# Designing a minibinder for CMP deaminase

The target, CMP deaminase: MSITKEKALKFLKEADFKAKLFSKDNKRKVGAIILEKDSLIQLSCGYNGLPRKLKETKKRWSKKNKDLYVIHAETNAIIQASRTNSNINNSIMVCNRFPCHNCCLNIIQAGIKLLITVEPEWNSLSKKWKKSFYASKEMLDELKIDIIFFKESELI

The starting binder: HRKYSIEELEYKLRHFAERLQQFARRLRRPGLSPRSRRRARYFYIETRKIVRAVFEMLAEFRKKN

In silico complex, binder last:
């Protein structure tokens, strides 16, 4: 059974809501949900943040150091499925941000077959993000991993 | 300039509170596999965090108004 666009938006709004509630990233609050493809039961979720039990310091969250310590929501959700021994092969990922190249590699290797996400503003991306997001889009297209895009404005 | 109206937050509270009860009932079922129980417990805990957060947002909204 394929997910309807209305239901996809509902889960996308939930991922966004959870991120807004719980992510400590002041600039970018990212949330991800992994769904079973037929039942749409939630198999896992995650948001961007420091690993569990790692001390939360201003230094680690600083602009200079954040990239060293923060796990991305997509990867966090994939890893959380391992912690509950949940099978996410052939699953759906819902994430309120389009994946960077690193998270896209993890999405592919996890066997995720449908991505529900917010379409990036392709023309206004920085040089770095443009390179990363185009690599992600290229990989997803090549492997025929379906994408359902929403606009940021549809998240309310 | 508010992100959520009081009506939206009240709906979310009812929605997630109902989901919390559903996970509580699932955890009481005697035939649940260890894998299913582990996942249900994880989502019970996560849903409880959401319910608490929405409740606090409602309390803050009402304090301002």
């Amino acid at each position: 059974m394929s997910i309807t666009k209305e239901k996809a938006l509902k889960f996308l709004k939930e991922a966004d809501f959870k991120a807004k509630l719980f992510s400590k990233d002041n600039k970018r609050k990212v949330g991800a949900i992994i769904l079973e493809k037929d039942s749409l039961i939630q198999l896992s979720c995650g948001y961007n943040g420091l690993p569990r039990k790692l001390k939360e310091t201003k230094k680690r969250w600083s602009k200079k150091n954040k990239d060293l310590y923060v796990i991305h929501a997509e990867t966090n959700a994939i890893i959380q499925a391992s912690r509950t021994n949940s099978n996410i092969n052939n699953s759906i990922m819902v994430c309120n941000r389009f994946p960077c190249h690193n998270c896209c590699l993890n999405i592919i290797q996890a066997g995720i077959k449908l991505l529900i996400t917010v379409e990036p503003e392709w023309n206004s991306l920085s040089k770095k993000w443009k390179k990363s997001f185009y690599a992600s889009k290229e990989m997803l297209d090549e492997l025929k991993i379906d994408i359902i895009f929403f606009k940021e404005s549809e998240l309310i | 300039h508010r992100k959520y109206s009081i009506e939206e937050l009240e709906y979310k509270l009812r929605h997630f509170a109902e989901r919390l009860q559903q996970f509580a009932r699932r955890l009481r079922r005697p035939g649940l596999s260890p894998r299913s129980r582990r996942r249900a417990r994880y989502f019970y805990i996560e849903t409880r965090k959401i319910v608490r957060a929405v409740f606090e947002m409602l309390a803050e909204f009402r304090k301002k108004n």

The binder has a short N-terminal loop and two helices. Helix 1 meets the target helix bearing Glu14 and Phe17. Helix 2 runs from the target's Leu21 and Phe22, across the strand at Leu43 to Cys45, to the region around Thr84. All structures and outcomes here are computed, not measured, with the effect of each change inferred from a prediction of the interface.

Each variant is made from the best design so far and compared with it. Mutations always refer to the binder.

## Helix 2 and the target's strand

Does predicted binding rise after mutating tyrosine 4 to phenylalanine and phenylalanine 43 to leucine?

Result: No, it stays about flat, and neither mutation is kept. The binder's Phe43 lies across target residues Gln42 through Cys45, while the smaller leucine reaches only Gln42 and Ser44. Phe4 still rests on the target's Phe17 and adds Lys20, so gains and losses may cancel.

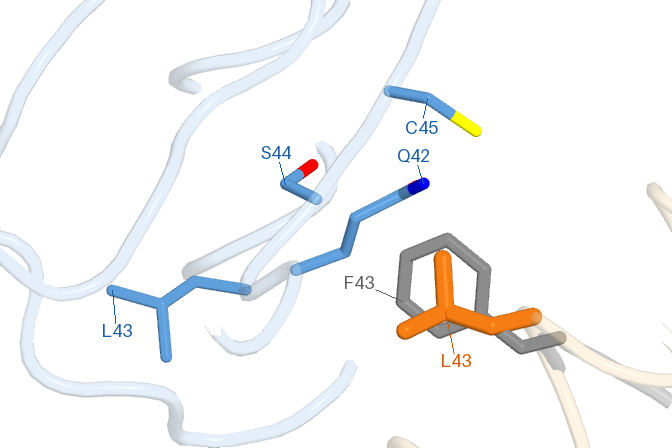
Phenylalanine 43 to leucine beside the target's Gln42 to Cys45, with the old side chain gray, the new one orange and target residues blue. Only one of the repeated predictions is pictured each time, with dashes for its possible hydrogen bonds; the text goes by what most predictions agree on, which may be fewer bonds.

What is your call on glutamate 8 to alanine with tyrosine 42 to lysine: keep, cut or indifferent?

Result: Cut; predicted binding worsens sharply, and the binder has no reliable placement. Glu8 has no stable target contact to lose, but Tyr42 lies against the target's Cys45, Gln80 and Thr84 and hydrogen bonds to the Cys45 backbone. A positive charge may suit that spot poorly, though the two mutations cannot be separated.

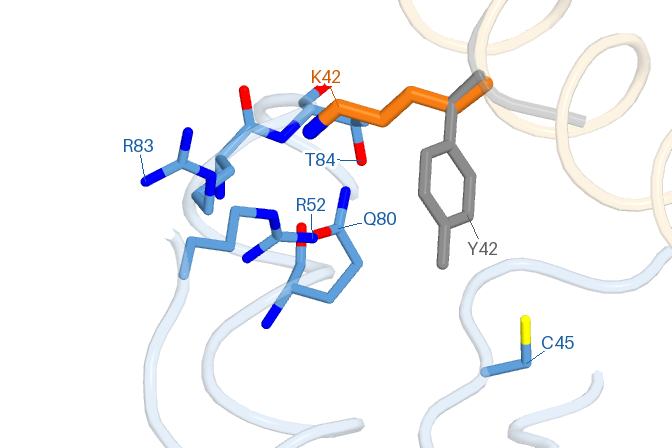
Tyrosine 42 to lysine, overlaid on the earlier design's pose, near the target's Cys45, Gln80 and Thr84.

Is predicted binding increased, decreased or unchanged by arginine 19 to leucine, arginine 38 to glutamate, tyrosine 42 to phenylalanine and isoleucine 45 to aspartate?

Result: Decreased, so the starting design stays. Leucine cannot make Arg19's salt bridge to the target's Glu14, and Phe42 lacks the hydroxyl that bonds to the Cys45 backbone. Either loss could matter. Glu38 still touches the target's Thr84, while binder position 45 has no lasting contact before or after.

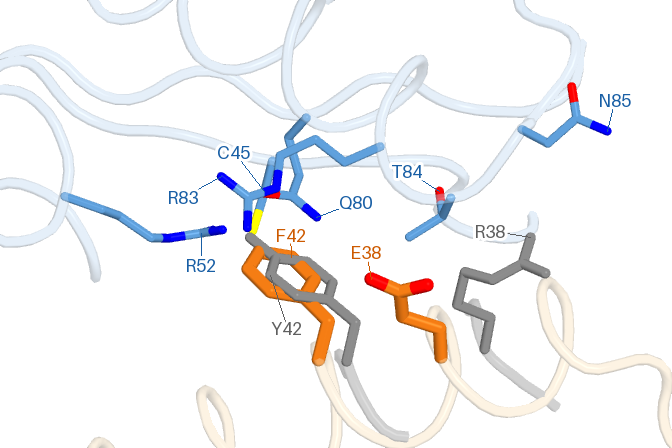
Tyrosine 42 to phenylalanine and arginine 38 to glutamate near the target's Cys45, Gln80 and Thr84.

## The two ends of the interface

Does predicted binding rise after arginine 2 to methionine and lysine 12 to phenylalanine?

Result: Yes, it rises greatly, and both mutations are carried forward. Arg2, in the loop, has no consistent partner, whereas Met2 reaches the target's Lys20 and Leu21. On helix 1, Phe12 keeps lysine's contact with the target's Phe17 and adds Lys13. Both replace a charge with a nonpolar side chain, which plausibly covers this greasy patch better.

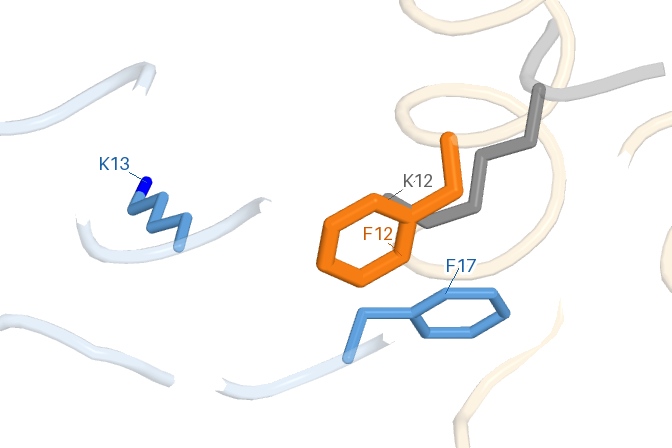
Lysine 12 to phenylalanine beside the target's Lys13 and Phe17.

Would you keep, cut or be indifferent to glutamate 10 to arginine with arginine 35 to asparagine?

Result: Keep; predicted binding improves, and this becomes the best design so far. On helix 2, Arg35 leans on the target's Asn85, while the shorter Asn35 hydrogen bonds to the Thr84 backbone. The binder's Arg19 also fits more closely against Glu14. Position 10 stays off the target, so any contribution from it is probably indirect.

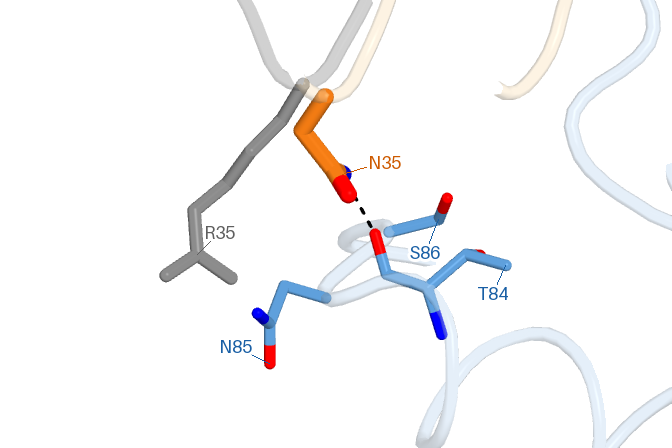
Arginine 35 to asparagine beside the target's Thr84, Asn85 and Ser86.

## Helix 1 around Glu14 and Gln42

How would you classify predicted binding after arginine 19 to leucine and arginine 26 to methionine: increased, decreased or unchanged?

Result: Greatly decreased, and the pair is dropped. Arg19 by now links two parts of the target, with a salt bridge to Glu14 and a hydrogen bond to Gln42. Leucine can make neither and only grazes Glu14. Met26 also gives up arginine's contact with the target's Ile41, but the lost polar link seems the likelier cause.

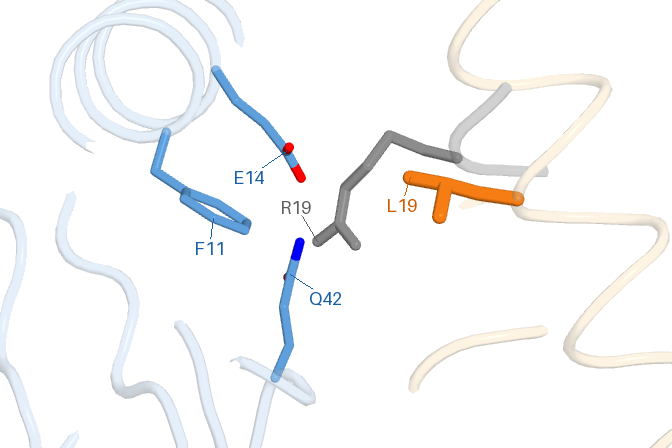
Arginine 19 to leucine near the target's Phe11, Glu14 and Gln42.

Does predicted binding rise with glutamate 8 to glutamine, histidine 15 to tyrosine, arginine 26 to glutamine and lysine 64 to arginine?

Result: No, it stays roughly level, and none is kept. Like histidine, Tyr15 offers a ring to the target's Lys10 and Glu14 and a hydrogen bond to Glu14. Gln8 and Gln26 loosen their contacts with the target's Ile156 and Ile41, respectively, at little apparent cost. Position 64 stays clear of the target.

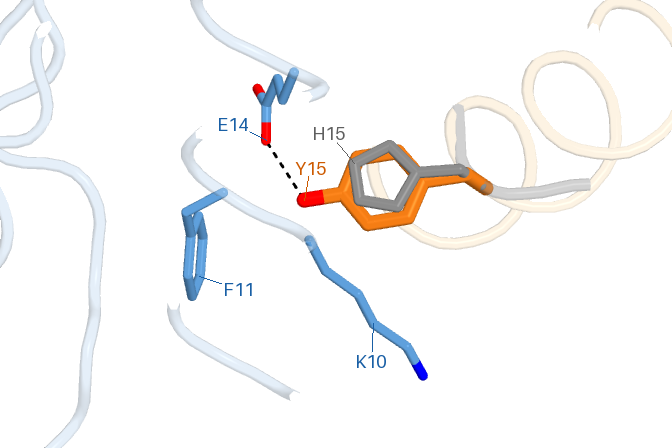
Histidine 15 to tyrosine beside the target's Lys10, Phe11 and Glu14.

Keep, cut or indifferent: arginine 19 to alanine with phenylalanine 43 to methionine?

Result: Cut; predicted binding is far worse. Alanine is too short to reach the target's Glu14 or Gln42. Met43 touches the target's Gln42 and Cys45 but misses Leu43 and Ser44, which the flat ring covers. Both helices thus lose some hold around Gln42.

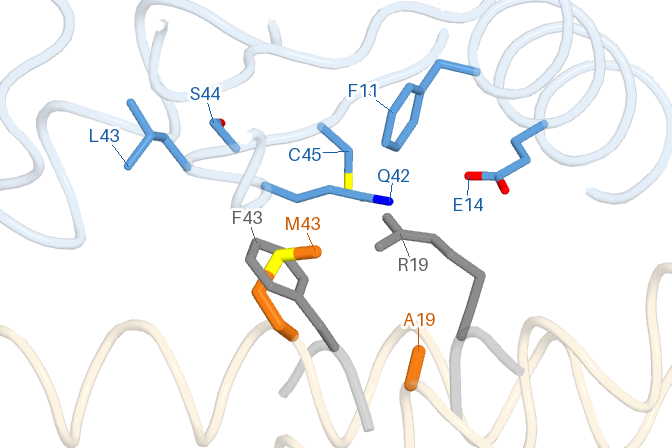
Phenylalanine 43 to methionine and arginine 19 to alanine, with the target's Glu14 and Gln42 to Cys45.

Is predicted binding increased, decreased or unchanged by phenylalanine 12 to tyrosine, arginine 19 to leucine, arginine 39 to glycine and isoleucine 50 to valine?

Result: Decreased by a wide margin, so all are dropped. Tyr12 adds a hydrogen bond to the target's Lys13 backbone, but Leu19 again forfeits the polar link. Gly39 loses arginine's contact with the target's Leu43 and its hydrogen bond to Ser86. Val50, one carbon smaller than isoleucine, keeps the target's Lys18 and Phe22 but falls short of Phe17 and Leu21.

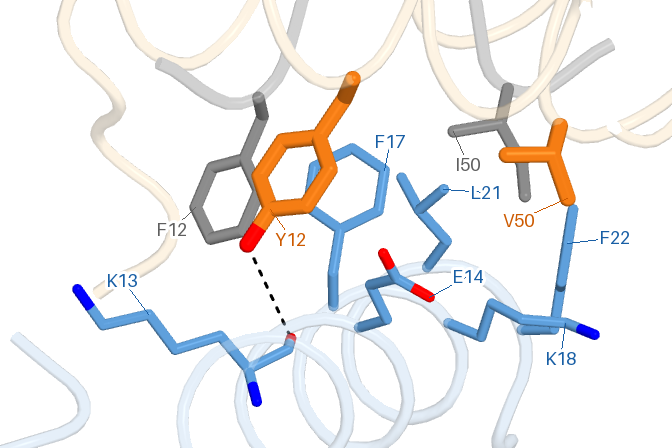
Isoleucine 50 to valine and phenylalanine 12 to tyrosine, with the target's Lys13, Phe17, Lys18, Leu21 and Phe22.

Does predicted binding rise after phenylalanine 23 to isoleucine and arginine 26 to phenylalanine?

Result: No, it is about the same, and the best design so far stands. Ile23 gives up the ring's contact with the target's Gln42 and just brushes Ile41. Phe26 rests on Ile41 as arginine does, suggesting that this contact needs no charge. The binder's Arg19 trades its hydrogen bond to Gln42 for one to the target's Leu40 backbone.

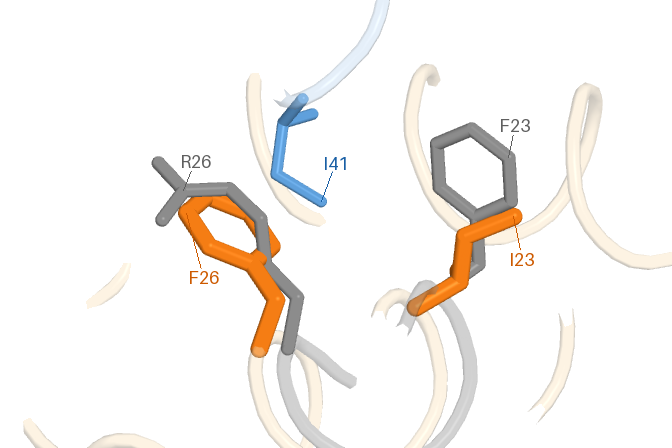
Arginine 26 to phenylalanine and phenylalanine 23 to isoleucine near the target's Ile41, with the old binder overlaid on the new pose.

## The aromatic side chains of both helices

What is your call on histidine 1 to serine, tyrosine 11 to tryptophan, tyrosine 42 to methionine and valine 54 to isoleucine: keep, cut or indifferent?

Result: Keep; predicted binding improves, and all four are carried forward. Tyr11 touches the target's Lys13, while the larger Trp11 spans Lys10 too, and a broad ring suits the carbon chains of lysines. Ile54 meets the target's Phe17, as valine does. Tyr42 has by now lost its stable contacts, Met42 only skims the target's Thr84, and position 1 remains free. Trp11 is a plausible contributor, but is not tested alone.

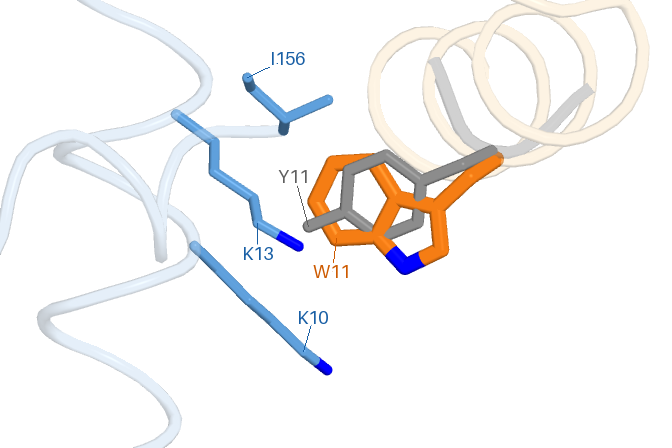
Tyrosine 11 to tryptophan near the target's Lys10, Lys13 and Ile156.

Do phenylalanine 16 to isoleucine, arginine 19 to glutamine, arginine 38 to tyrosine and alanine 53 to leucine leave predicted binding increased, decreased or unchanged?

Result: Greatly decreased, and the variant is discarded. Phe16 covers the target's Glu14, Phe17 and Lys18, but isoleucine retains only Glu14. Gln19 hydrogen bonds to the target's Glu14, Lys18 and Gln42, yet cannot form a salt bridge. Position 38 remains marginal. Leu53 touches the target's Phe17 as well as Leu21, and its bulk may help explain why the binder shifts position.

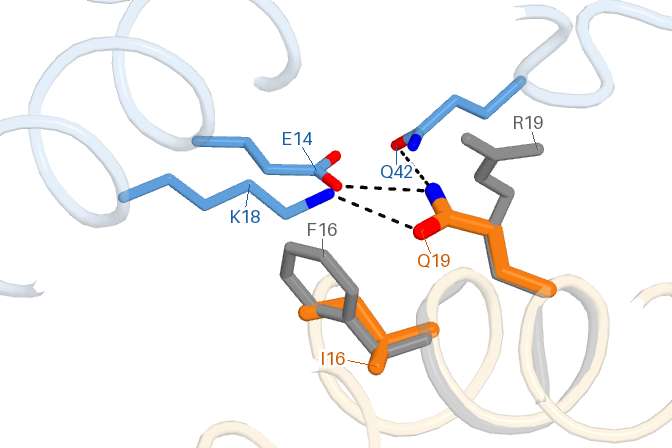
Arginine 19 to glutamine and phenylalanine 16 to isoleucine near the target's Glu14, Lys18 and Gln42, with the old binder overlaid on the new pose.

Does predicted binding rise after lysine 3 to serine and phenylalanine 23 to aspartate?

Result: No, it falls steeply, and neither is kept. Position 3 is off the target either way. Asp23 loses the ring's contact with the target's Gln42, and the binder's Arg19 and Arg26 let go of Gln42 and Ile41, respectively. Since isoleucine is tolerated at 23 in an earlier variant, the trouble may be the negative charge more than the missing ring.

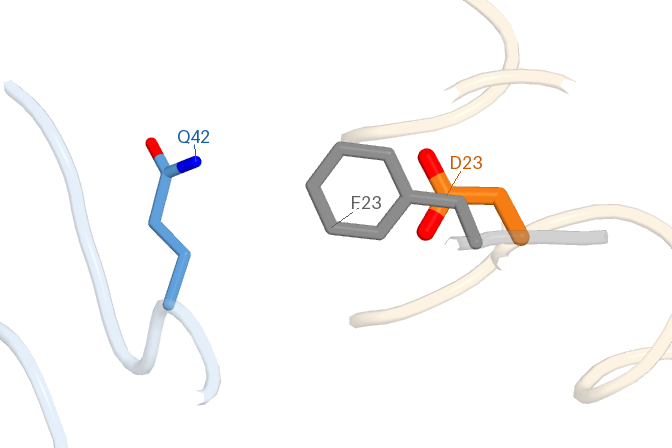
Phenylalanine 23 to aspartate beside the target's Gln42.

Would you keep, cut or be indifferent to lysine 3 to arginine, phenylalanine 12 to histidine, arginine 19 to glutamate and phenylalanine 43 to tyrosine?

Result: Cut; predicted binding drops heavily. Glu19 finds a salt bridge with the target's Lys10 but puts a negative charge beside Glu14, probably turning attraction into repulsion. Tyr43 gains a hydrogen bond to the target's Cys45 backbone and loses Leu43. His12 keeps phenylalanine's partners, though it is more polar, and Arg3 has no stable contact.

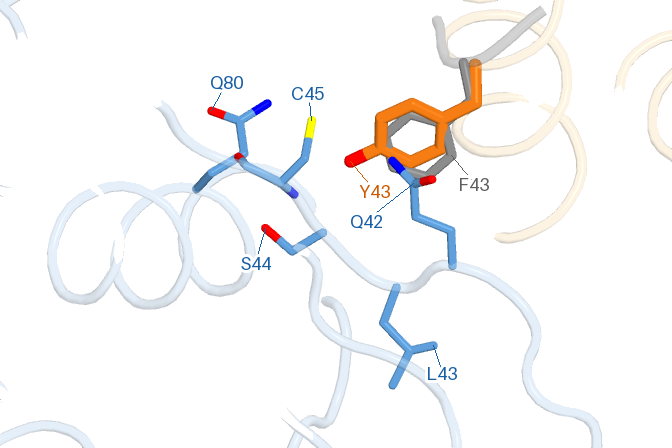
Phenylalanine 43 to tyrosine beside the target's Gln42 to Cys45 and Gln80.

Is predicted binding increased, decreased or unchanged by phenylalanine 12 to tyrosine with phenylalanine 43 to leucine?

Result: Decreased, so both phenylalanines stay. Tyr12 still meets the target's Lys13 and Phe17, but leucine at 43 retains only Gln42, and the binder's Arg19 and Phe23 lose their hold on that residue. The same leucine makes little difference in the first variant, where it also reaches Ser44, so its cost may depend on context, or Tyr12 may be responsible.

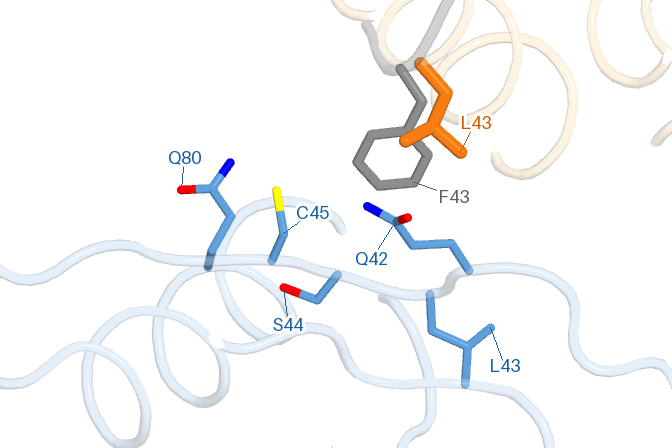
Phenylalanine 43 to leucine beside the target's Gln42 to Cys45 and Gln80.

## The patch around Phe17 and Phe22

Does predicted binding rise with tyrosine 4 to phenylalanine, glutamate 8 to glutamine, phenylalanine 12 to leucine and arginine 38 to glutamine?

Result: No, it barely moves, and none is adopted. Phe4 keeps the target's Phe17 and adds Lys20 and Ile156. Leu12 also stays on Phe17, exchanging Lys13 for Ile156, which suggests that nonpolar bulk can stand in for a ring here. Gln8 slackens against Ile156, and Gln38 loses only glancing contacts.

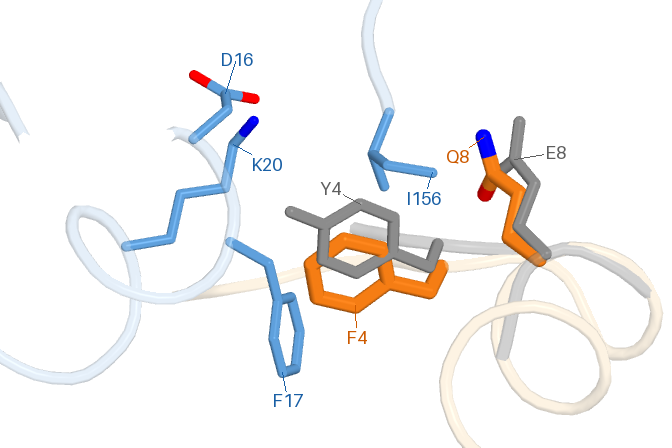
Tyrosine 4 to phenylalanine and glutamate 8 to glutamine near the target's Phe17, Lys20 and Ile156.

Keep, cut or indifferent: lysine 3 to arginine, tyrosine 4 to arginine, glutamate 46 to leucine and isoleucine 54 to methionine?

Result: Cut; predicted binding is much worse. Glu46 makes a salt bridge with the target's Lys18 and a hydrogen bond to Tyr47, while leucine preserves only the contact with Phe22. Arg4 abandons the target's Phe17, Met54 stays on it, and Arg3 remains unengaged. Lost polar bonds and thinner cover over Phe17 could both contribute.

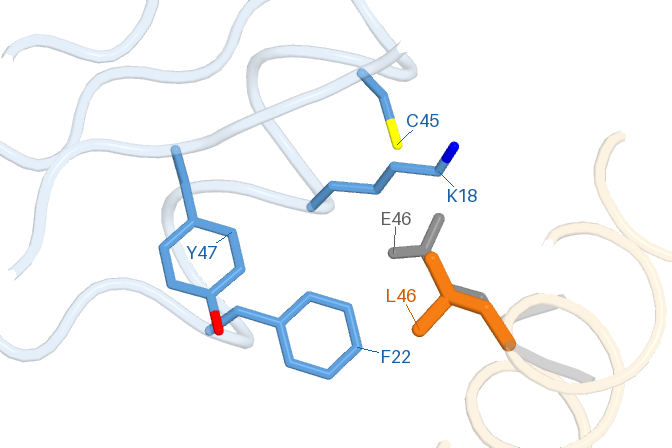
Glutamate 46 to leucine beside the target's Lys18, Phe22, Cys45 and Tyr47.

## What the target wants

The best design overall is the variant that introduces Trp11. Its modelled interface is confident, and it is predicted to bind far better than the start. It carries Ser1, Met2, Arg10, Trp11, Phe12, Asn35, Met42 and Ile54.

Its sequence: SMKYSIEELRWFLRHFAERLQQFARRLRRPGLSPNSRRRARMFYIETRKIVRAIFEMLAEFRKKN

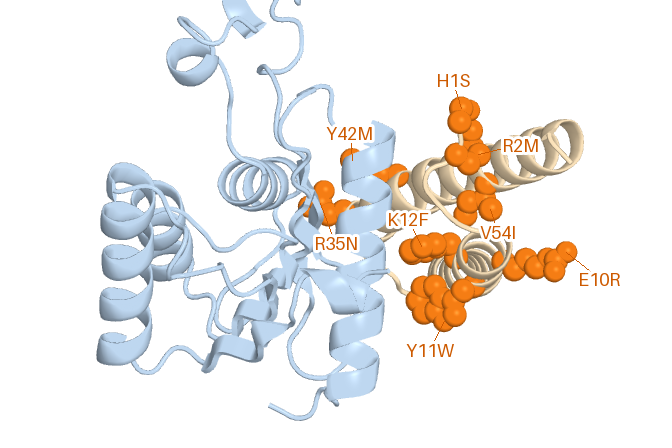
The final complex, with the target pale blue, the binder pale orange and side chains that differ from the start as orange spheres.

Mutations always come in groups, so these preferences are inferences. The predictions favor nonpolar cover over the target's Phe17, Leu21 and Phe22, supplied by binder Tyr4, Phe12, Phe16, Ile50, Ala53 and Ile54. They also favor a broad ring at binder position 11 against the target's Lys10 and Lys13, and phenylalanine at 43 across the strand.

Around that cover, they favor matched polar partners: binder Arg19 for Glu14 and Gln42, Glu46 for Lys18 and Tyr47, Arg39 for Ser86, and a hydrogen-bonding ring at 15 for Glu14. Binder positions 8, 26 and 38 appear more forgiving.

Above all, the predictions argue against replacing Arg19, since every variant that does so fares worse. They also caution against aspartate at binder position 23, lysine at 42, arginine at 4, leucine at 46, and smaller side chains at 16, 39 and 50.